Mutating an antibody Fv against a tail assembly chaperone

The target, a tail assembly chaperone or one domain of it: MSSKSIEDRKAALFARTSTPVLLQSAATLEALSSPTADQRMVRAWTFDEIERRVGKITLDEEPEFERVYDETDSYLAALVALRPQLAK

The starting antibody Fv: VH: QVQLVQSGAEVKKPGASVKVSCKASGYTKKYLYLNWVRQAPGQGLEWMGWIYLKLEITNYAQKVQGRVTMTADTSTSTAYMDLRSLRSDDTAVYYCARNGIPENDETVFVTDVWGQGTTVTVSS VL: DIVMTQTPLSLSVTPGQPASISCKSSQSLLHSNGKTYLYWYLQKPGQPPQLLIYEVSNRFSGVPDRFSGSGSGTDFTLKISRVEAEDVGIYYCMQRIVYPLTFGQGTKVEIK

Predicted structure:
Amino acid sequence: MSSKSIEDRKAALFARTSTPVLLQSAATLEALSSPTADQRMVRAWTFDEIERRVGKITLDEEPEFERVYDETDSYLAALVALRPQLAK
Amino acid sequence: QVQLVQSGAEVKKPGASVKVSCKASGYTKKYLYLNWVRQAPGQGLEWMGWIYLKLEITNYAQKVQGRVTMTADTSTSTAYMDLRSLRSDDTAVYYCARNGIPENDETVFVTDVWGQGTTVTVSS
Amino acid sequence: DIVMTQTPLSLSVTPGQPASISCKSSQSLLHSNGKTYLYWYLQKPGQPPQLLIYEVSNRFSGVPDRFSGSGSGTDFTLKISRVEAEDVGIYYCMQRIVYPLTFGQGTKVEIK
């Protein structure tokens, strides 16, 4: 499967999905205790799309990201902390 | 001590796929990025991407985008790198490597622990 | 991509003598946060790379004080004040300011 085909499928999946809806989906997917293979794939795609919209965590941000993640036990909470536009 | 232990050497033909594993043992932080880096014979190091194991969030180097899939099994702290459509120039030693925070500098990550490497040979 | 260029590519040193390795980047490695994302690794024969220096000049845990790093912007230097037999191998500089992470082509250090 080519990377272009995967990217086209991702784009179609999120084409009309608002950022607030993506955040709800990400929270639900992160909370899953025993996700299926499909749920794991959609979870990874959902977080990737959120980061595409607001900017991926940069190398200089990784230590602070890890500290917030350790406090909250949530990748999403740590991402929102470093991307405050998501909290709006 | 944290150690990264990789799967054994592989010999493949062009067009095949290879899947290399990397198991973390010892102390492992809750949050774990693993880098994949390869080294062709007599050449330097080339970063291929990283994976955050828990959520399988990935970042792939453009050169291998579309041919690589990185996955993880969090119950065993094991990462996998699957490289497809192999070519002779994919012959290399493949390393996994994790980031850590230096003891006296909590503001940075460094790539401090490397696996022993997995030799992949692609020949007709 | 940021290109990392090392000189020399090979260095033959008498034991106990100093060695110096240059690394130049195609773009500044200085981030707006004031940090410079330049790192040095040593790959001893038959081993994976090991971290020597992080952020230009900070020695990683367990690295002897005969290793020192310096530089700024796009020009960096690794120095070994007195080369020992255990220092042989290939030295790489690496940048972590942007993806993809990129390495210099390596400098092979040998004892003559």

The site is largely helical. It combines an acidic stretch of the target (D60, E62, E66, D70 and the loop residue D73) with nonpolar and aromatic side chains (F47, L59, P63, F65, Y69, Y75) and the basic R40 and R43. Residues called heavy or light belong to the antibody, numbered sequentially along each chain shown.

Every structure and outcome here is computed, and none is measured in an assay. Each trial is compared with the reference, the best design so far, which begins as the starting Fv.

Q: Heavy V108, in CDR-H3, only grazes target P63. After V to Y at position 108, how well does this binder bind?

A: Probably about as well as before. The tyrosine finds no lasting contact, which suggests that this position contributes little. The reference is unchanged.

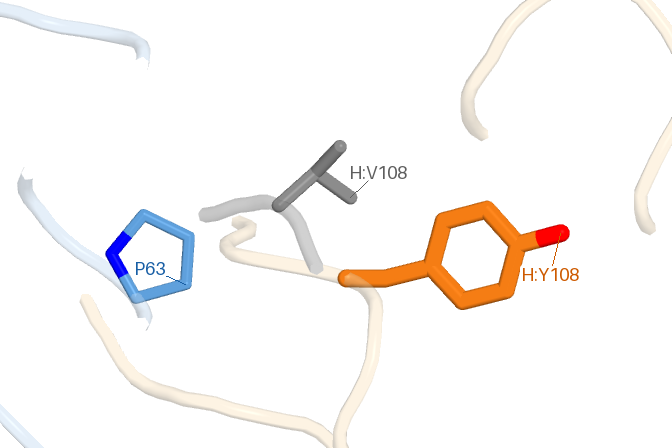
Heavy V to Y at position 108 near target P63, with the old side chain gray, the new one orange and target residues blue. Each close-up shows one of several predicted models, with close polar atoms joined by dashes; some don't hold up in repeat predictions, and the text doesn't count them.

Q: Heavy P102, in CDR-H3, has no stable contact with the target. In the computational model, does P to L at position 102 tighten or loosen the complex?

A: It tightens the modelled complex, and the mutation enters the reference. Leucine makes no stable contact either, so the contacts do not explain the gain. Removing proline's backbone constraint may let the loop settle more comfortably.

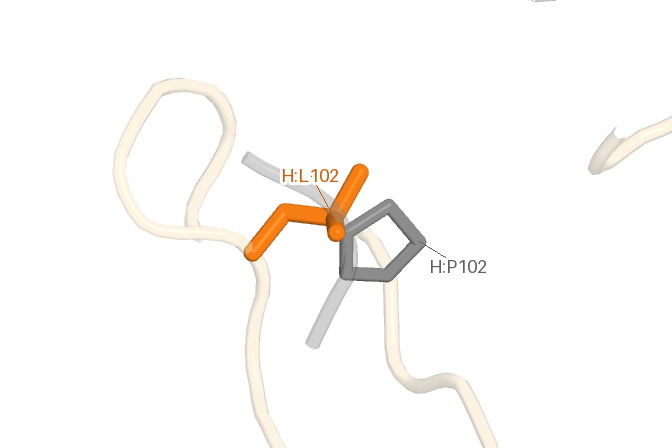
Heavy P to L at position 102, with no target residue close enough to be drawn.

Q: Heavy T107, in CDR-H3, brushes target P63 and R67. Does T to F at position 107 weaken or strengthen the predicted grip?

A: It greatly weakens the predicted grip, and threonine stays. The binder can no longer be placed reliably on the target. A large ring may not fit where the small polar side chain sits, though no dependable structure confirms this.

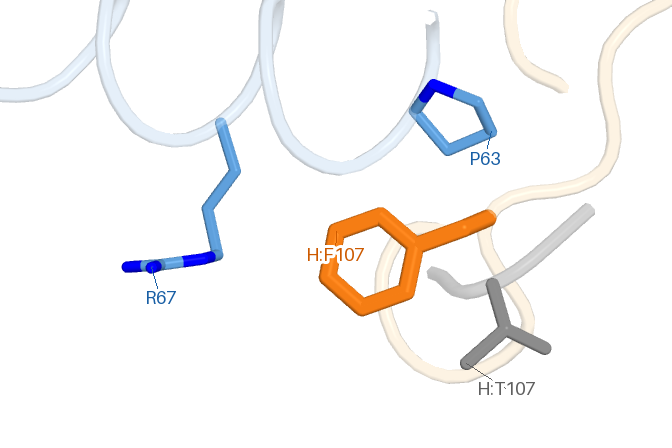
Heavy T to F at position 107, with target P63 and R67.

Q: Heavy I101, in CDR-H3, rests against target P63 and E66. Is I to L at position 101 expected to enhance or reduce affinity?

A: It is expected to enhance it, and L101 joins the reference. Leucine touches the same residues, so the contacts offer no clear explanation. Moving the side-chain branch away from the backbone may ease the fit.

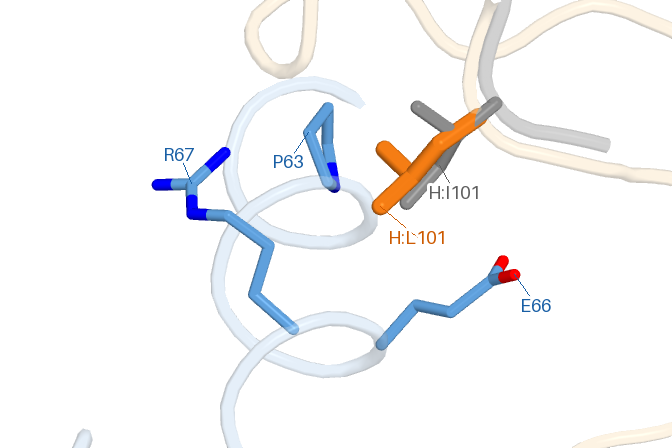
Heavy I to L at position 101, with target P63, E66 and R67.

Q: Heavy G100, in CDR-H3, lies at the fringe of target E66. After G to P at position 100, how well does this binder bind?

A: Probably less well than before, so glycine is kept. Proline makes no lasting contact, and the interface shifts. Heavy N59 meets target K56, and heavy L102 replaces L101 against target P63. Heavy Y52 loses its hydrogen bond to target Y69, and heavy F109 leaves target E62. The loop may need a backbone shape that glycine allows and proline does not.

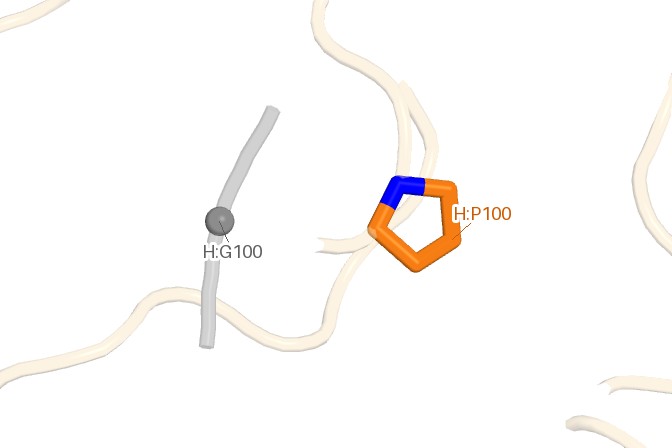
Heavy G to P at position 100, with the old binder laid onto the new pose and no target residue close enough to be drawn.

Q: Light Y37, in CDR-L1, lies against target D60. In the model, does Y to R at position 37 tighten or loosen the complex?

A: It loosens the modelled complex and is dropped. Despite its complementary charge, arginine only skims target D60 and P63, and the salt bridge from heavy K54 to target D73 disappears. The flat ring seems to offer packing that a flexible cation does not.

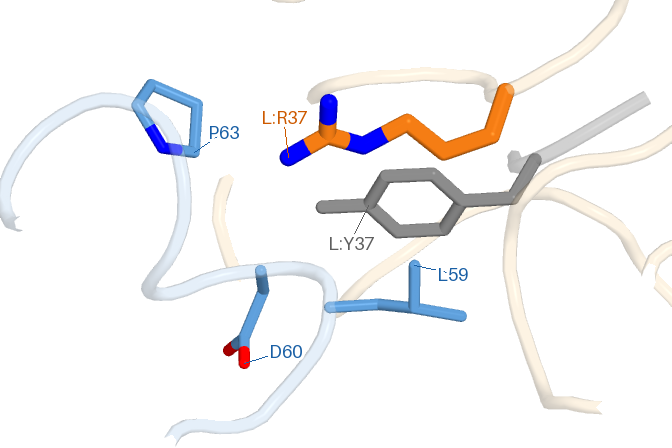
Light Y to R at position 37, with target L59, D60 and P63.

Q: In CDR-H1, heavy Y33 lightly touches target F65 and Y75, while heavy N99 in CDR-H3 has no regular target contact. Do Y to F at position 33 and N to E at position 99 together weaken or strengthen the predicted grip?

A: They weaken it greatly in the prediction, and neither is kept. No trustworthy arrangement of the complex emerges. An added negative charge near an acidic surface could be unfavorable, as could the loss of the hydroxyl, but this trial cannot separate them.

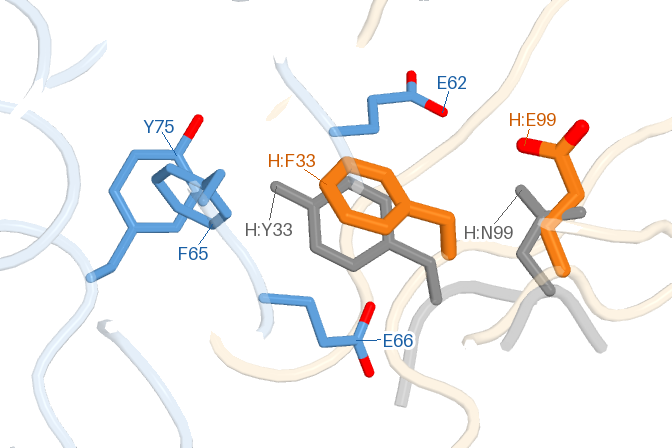
Heavy Y to F at position 33 and N to E at position 99, with target E62, F65, E66 and Y75.

Q: Light Y37 sits against target D60 in the reference. Is Y to S at position 37 expected to enhance or reduce affinity?

A: It is expected to reduce it, so tyrosine remains. Serine retains a hydroxyl but makes no steady contact. Together with the arginine result, this suggests that the ring's shape and reach are what matter.

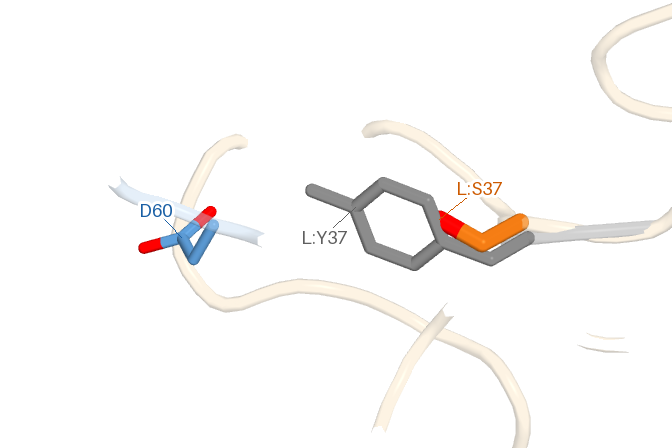
Light Y to S at position 37, with target D60.

Q: Light L101, in CDR-L3, leans on target L59. After L to P at position 101, how well does this binder bind?

A: Probably about as well as before, and the reference keeps leucine. Proline gives up the contact, which appears dispensable, perhaps because light R96 and Y99 also cover target L59.

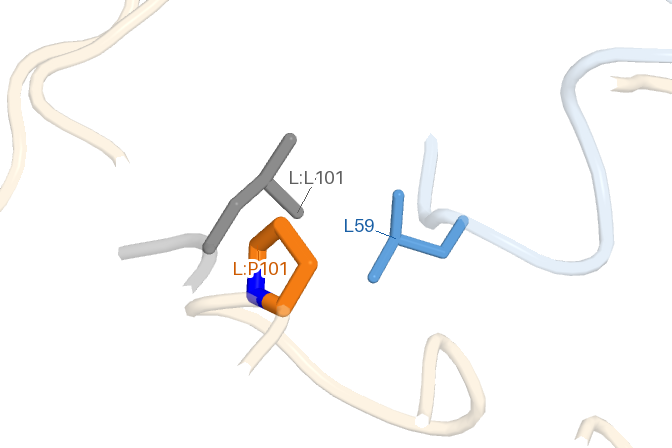
Light L to P at position 101, with target L59.

Q: In CDR-H2, heavy L55 nestles against target R43, F47 and Y75, and heavy E56 forms a salt bridge with target R40. In the model, do L to H at position 55 and E to Y at position 56 tighten or loosen the complex?

A: They loosen the modelled complex greatly and are discarded. The binder's position becomes uncertain. The pair makes a hydrophobic contact more polar and removes the charge facing target R40, and either or both could be responsible.

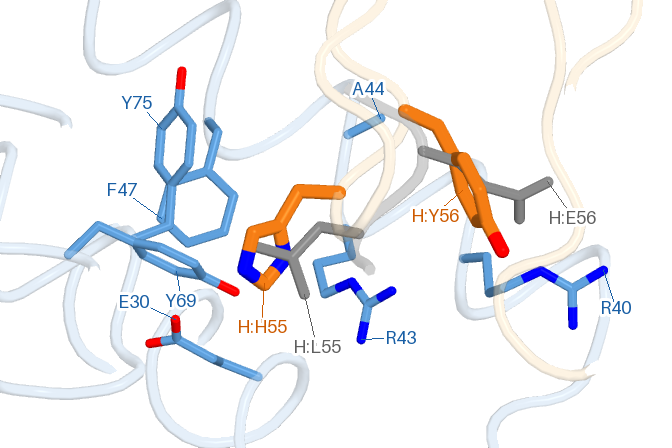
Heavy L to H at position 55 and E to Y at position 56, with target residues including R40, R43, F47 and Y75.

Q: In CDR-H3, heavy R98 has no persistent target contact, and heavy L101 touches target P63 and E66. Do R to Y at position 98 and L to M at position 101 weaken or strengthen the predicted grip?

A: They weaken it greatly in the prediction, leaving no credible bound structure, and the reference stands. An arginine at the base of CDR-H3 often supports the loop's shape, so its loss could matter indirectly. The effect of methionine is not isolated.

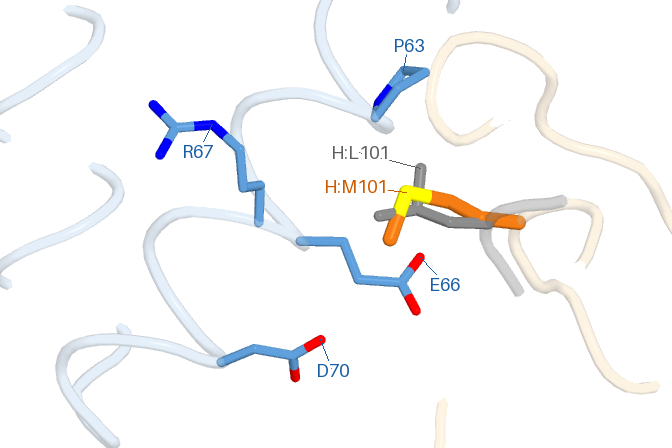
Heavy L to M at position 101, with target P63, E66, R67 and D70.

Q: Heavy Y52, in CDR-H2, contacts target Y69 and Y75 and makes a hydrogen bond to Y69. Is Y to F at position 52 expected to enhance or reduce affinity?

A: It is expected to enhance it greatly, and F52 is carried forward. Phenylalanine stays against both target tyrosines without the hydrogen bond. The hydroxyl may cost more to bury than its bond repays, or may hold the ring in a less favorable position.

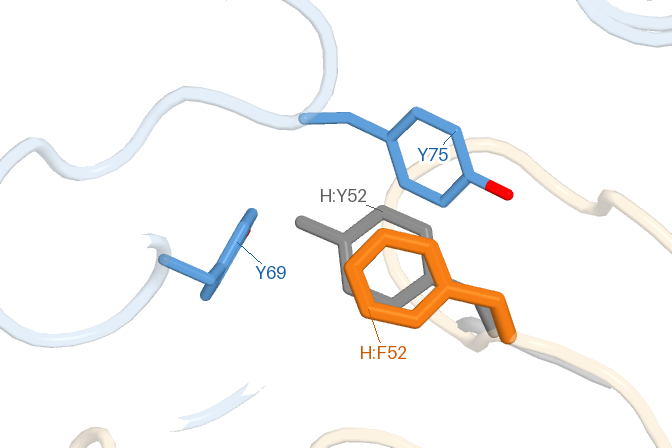
Heavy Y to F at position 52, with target Y69 and Y75.

Q: Heavy L101 now contacts target P63, E66 and R67, with a backbone hydrogen bond to E66. Light N33, in CDR-L1, grazes target D60. After heavy L to Y at position 101 and light N to G at position 33, how well does this binder bind?

A: Probably far less well than before, and neither mutation is kept. The tyrosine touches target E66 and hydrogen bonds to D70, but loses P63, R67 and the backbone bond. The glycine makes no lasting contact, and light Y37 comes away from target D60. A bulky ring or a more mobile CDR-L1 could each account for the loss.

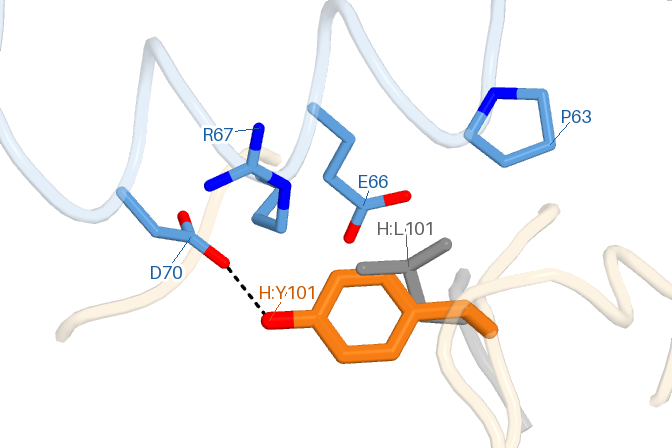
Heavy L to Y at position 101, with target P63, E66, R67 and D70.

Q: Heavy L101 has those same contacts with target P63, E66 and R67. Light Y99, in CDR-L3, rests on target L59 and hydrogen bonds to E62. In the model, do heavy L to K at position 101 and light Y to V at position 99 tighten or loosen the complex?

A: They tighten the modelled complex, and both enter the reference. Lysine trades leucine's contacts for a salt bridge with target E66, while valine keeps target L59 without the hydrogen bond. Heavy K29 and K30 gain salt bridges to target D70 and D73 respectively, and heavy W50 reaches target L59. Heavy K54 loses its links to target R43 and D73, and light L101 leaves target L59. Better charge pairing is a plausible reason, but neither mutation can be credited alone.

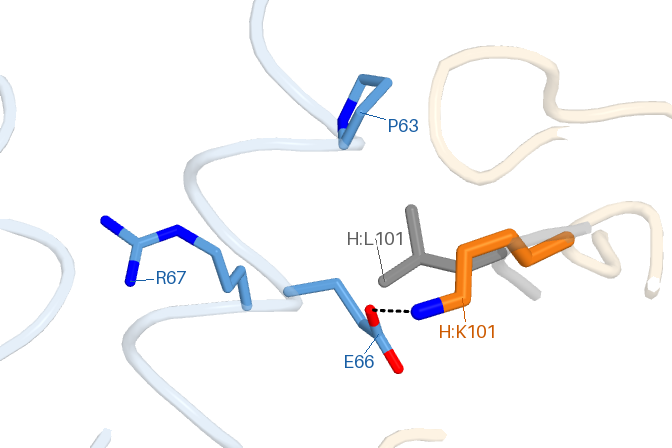
Heavy L to K at position 101, with target P63, E66 and R67.

Q: Heavy Y33 makes only glancing contact with target E62, F65 and Y75. Does Y to H at position 33 weaken or strengthen the predicted grip?

A: Neither; the predicted grip is essentially unchanged, and tyrosine stays. Histidine just brushes target E62. The lost contacts were probably minor, and a smaller polar ring seems to serve as well.

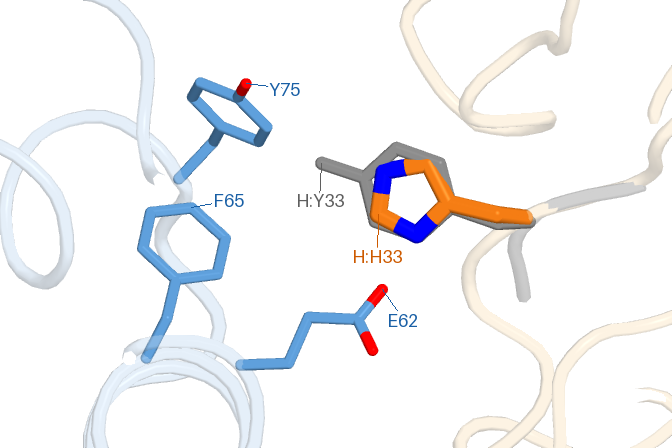
Heavy Y to H at position 33, with target E62, F65 and Y75.

Q: Heavy I57, in CDR-H2, sits against target F47 and Y75. Is I to P at position 57 expected to enhance or reduce affinity?

A: It is expected to reduce it greatly, so isoleucine is retained. Proline still touches both rings. Heavy K54 regains its links to target R43 and D73, and heavy T58 gains a backbone hydrogen bond to target D48. However, salt bridges from heavy K29 to target D70 and heavy E56 to target R43 are lost, and light V99 leaves target L59. Proline may reshape the loop and shift the whole binder.

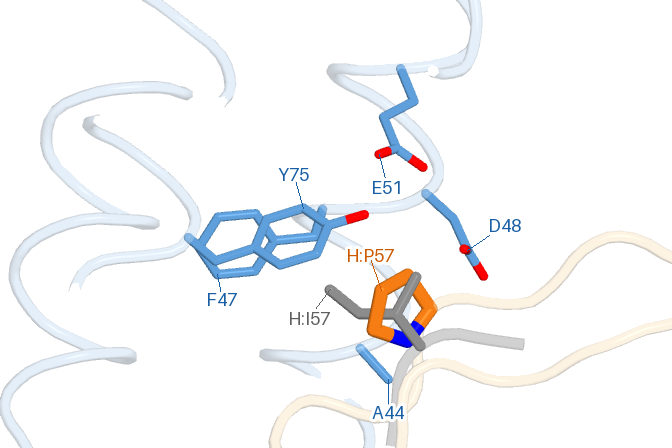
Heavy I to P at position 57, with target A44, F47, D48, E51 and Y75.

The best design overall carries heavy Y to F at position 52, I to K at position 101 and P to L at position 102, plus light Y to V at position 99. It is predicted to bind far better than the starting Fv, with a confidently modelled interface.

Its sequence: VH: QVQLVQSGAEVKKPGASVKVSCKASGYTKKYLYLNWVRQAPGQGLEWMGWIFLKLEITNYAQKVQGRVTMTADTSTSTAYMDLRSLRSDDTAVYYCARNGKLENDETVFVTDVWGQGTTVTVSS VL: DIVMTQTPLSLSVTPGQPASISCKSSQSLLHSNGKTYLYWYLQKPGQPPQLLIYEVSNRFSGVPDRFSGSGSGTDFTLKISRVEAEDVGIYYCMQRIVVPLTFGQGTKVEIK

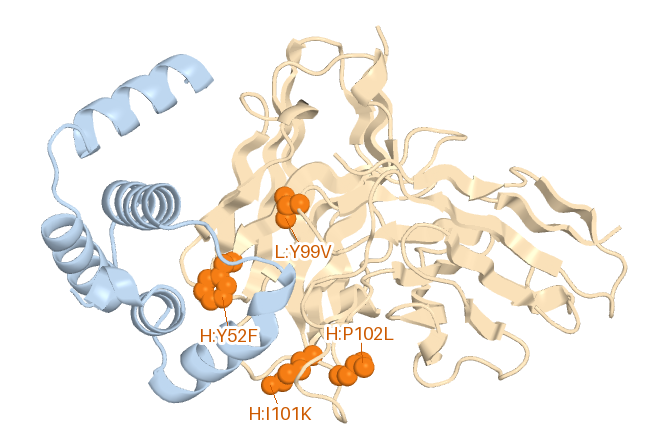
The whole final complex, with the target pale blue, the binder pale orange and side chains that differ from the start as orange spheres.

Against this target, the predictions favor a hydrophobic CDR-H2 with well-placed charges around it. Heavy F52 offers a ring without a hydroxyl to target Y69 and Y75, while heavy L55 and I57 cover target F47 and Y75. Heavy E56 pairs with target R40 and R43, and lysines at heavy 29, 30 and 101 meet target E66, D70 and D73. Aromatic heavy Y31 and F109 lie along the target helix around E62 and E66. Light H31 and the ring of light Y37 hold target D60, light R96 pairs with target E62, and light V99 and heavy W50 give target L59 nonpolar partners.

The predictions also favor leucine over proline at heavy 102. They disfavor proline at heavy 57 or 100, phenylalanine at heavy 107, and arginine or serine at light 37. The paired mutations at heavy 33 and 99, heavy 55 and 56, heavy 98 and 101, and heavy 101 and light 33 that fared poorly are best avoided as combinations, since their separate effects are unknown.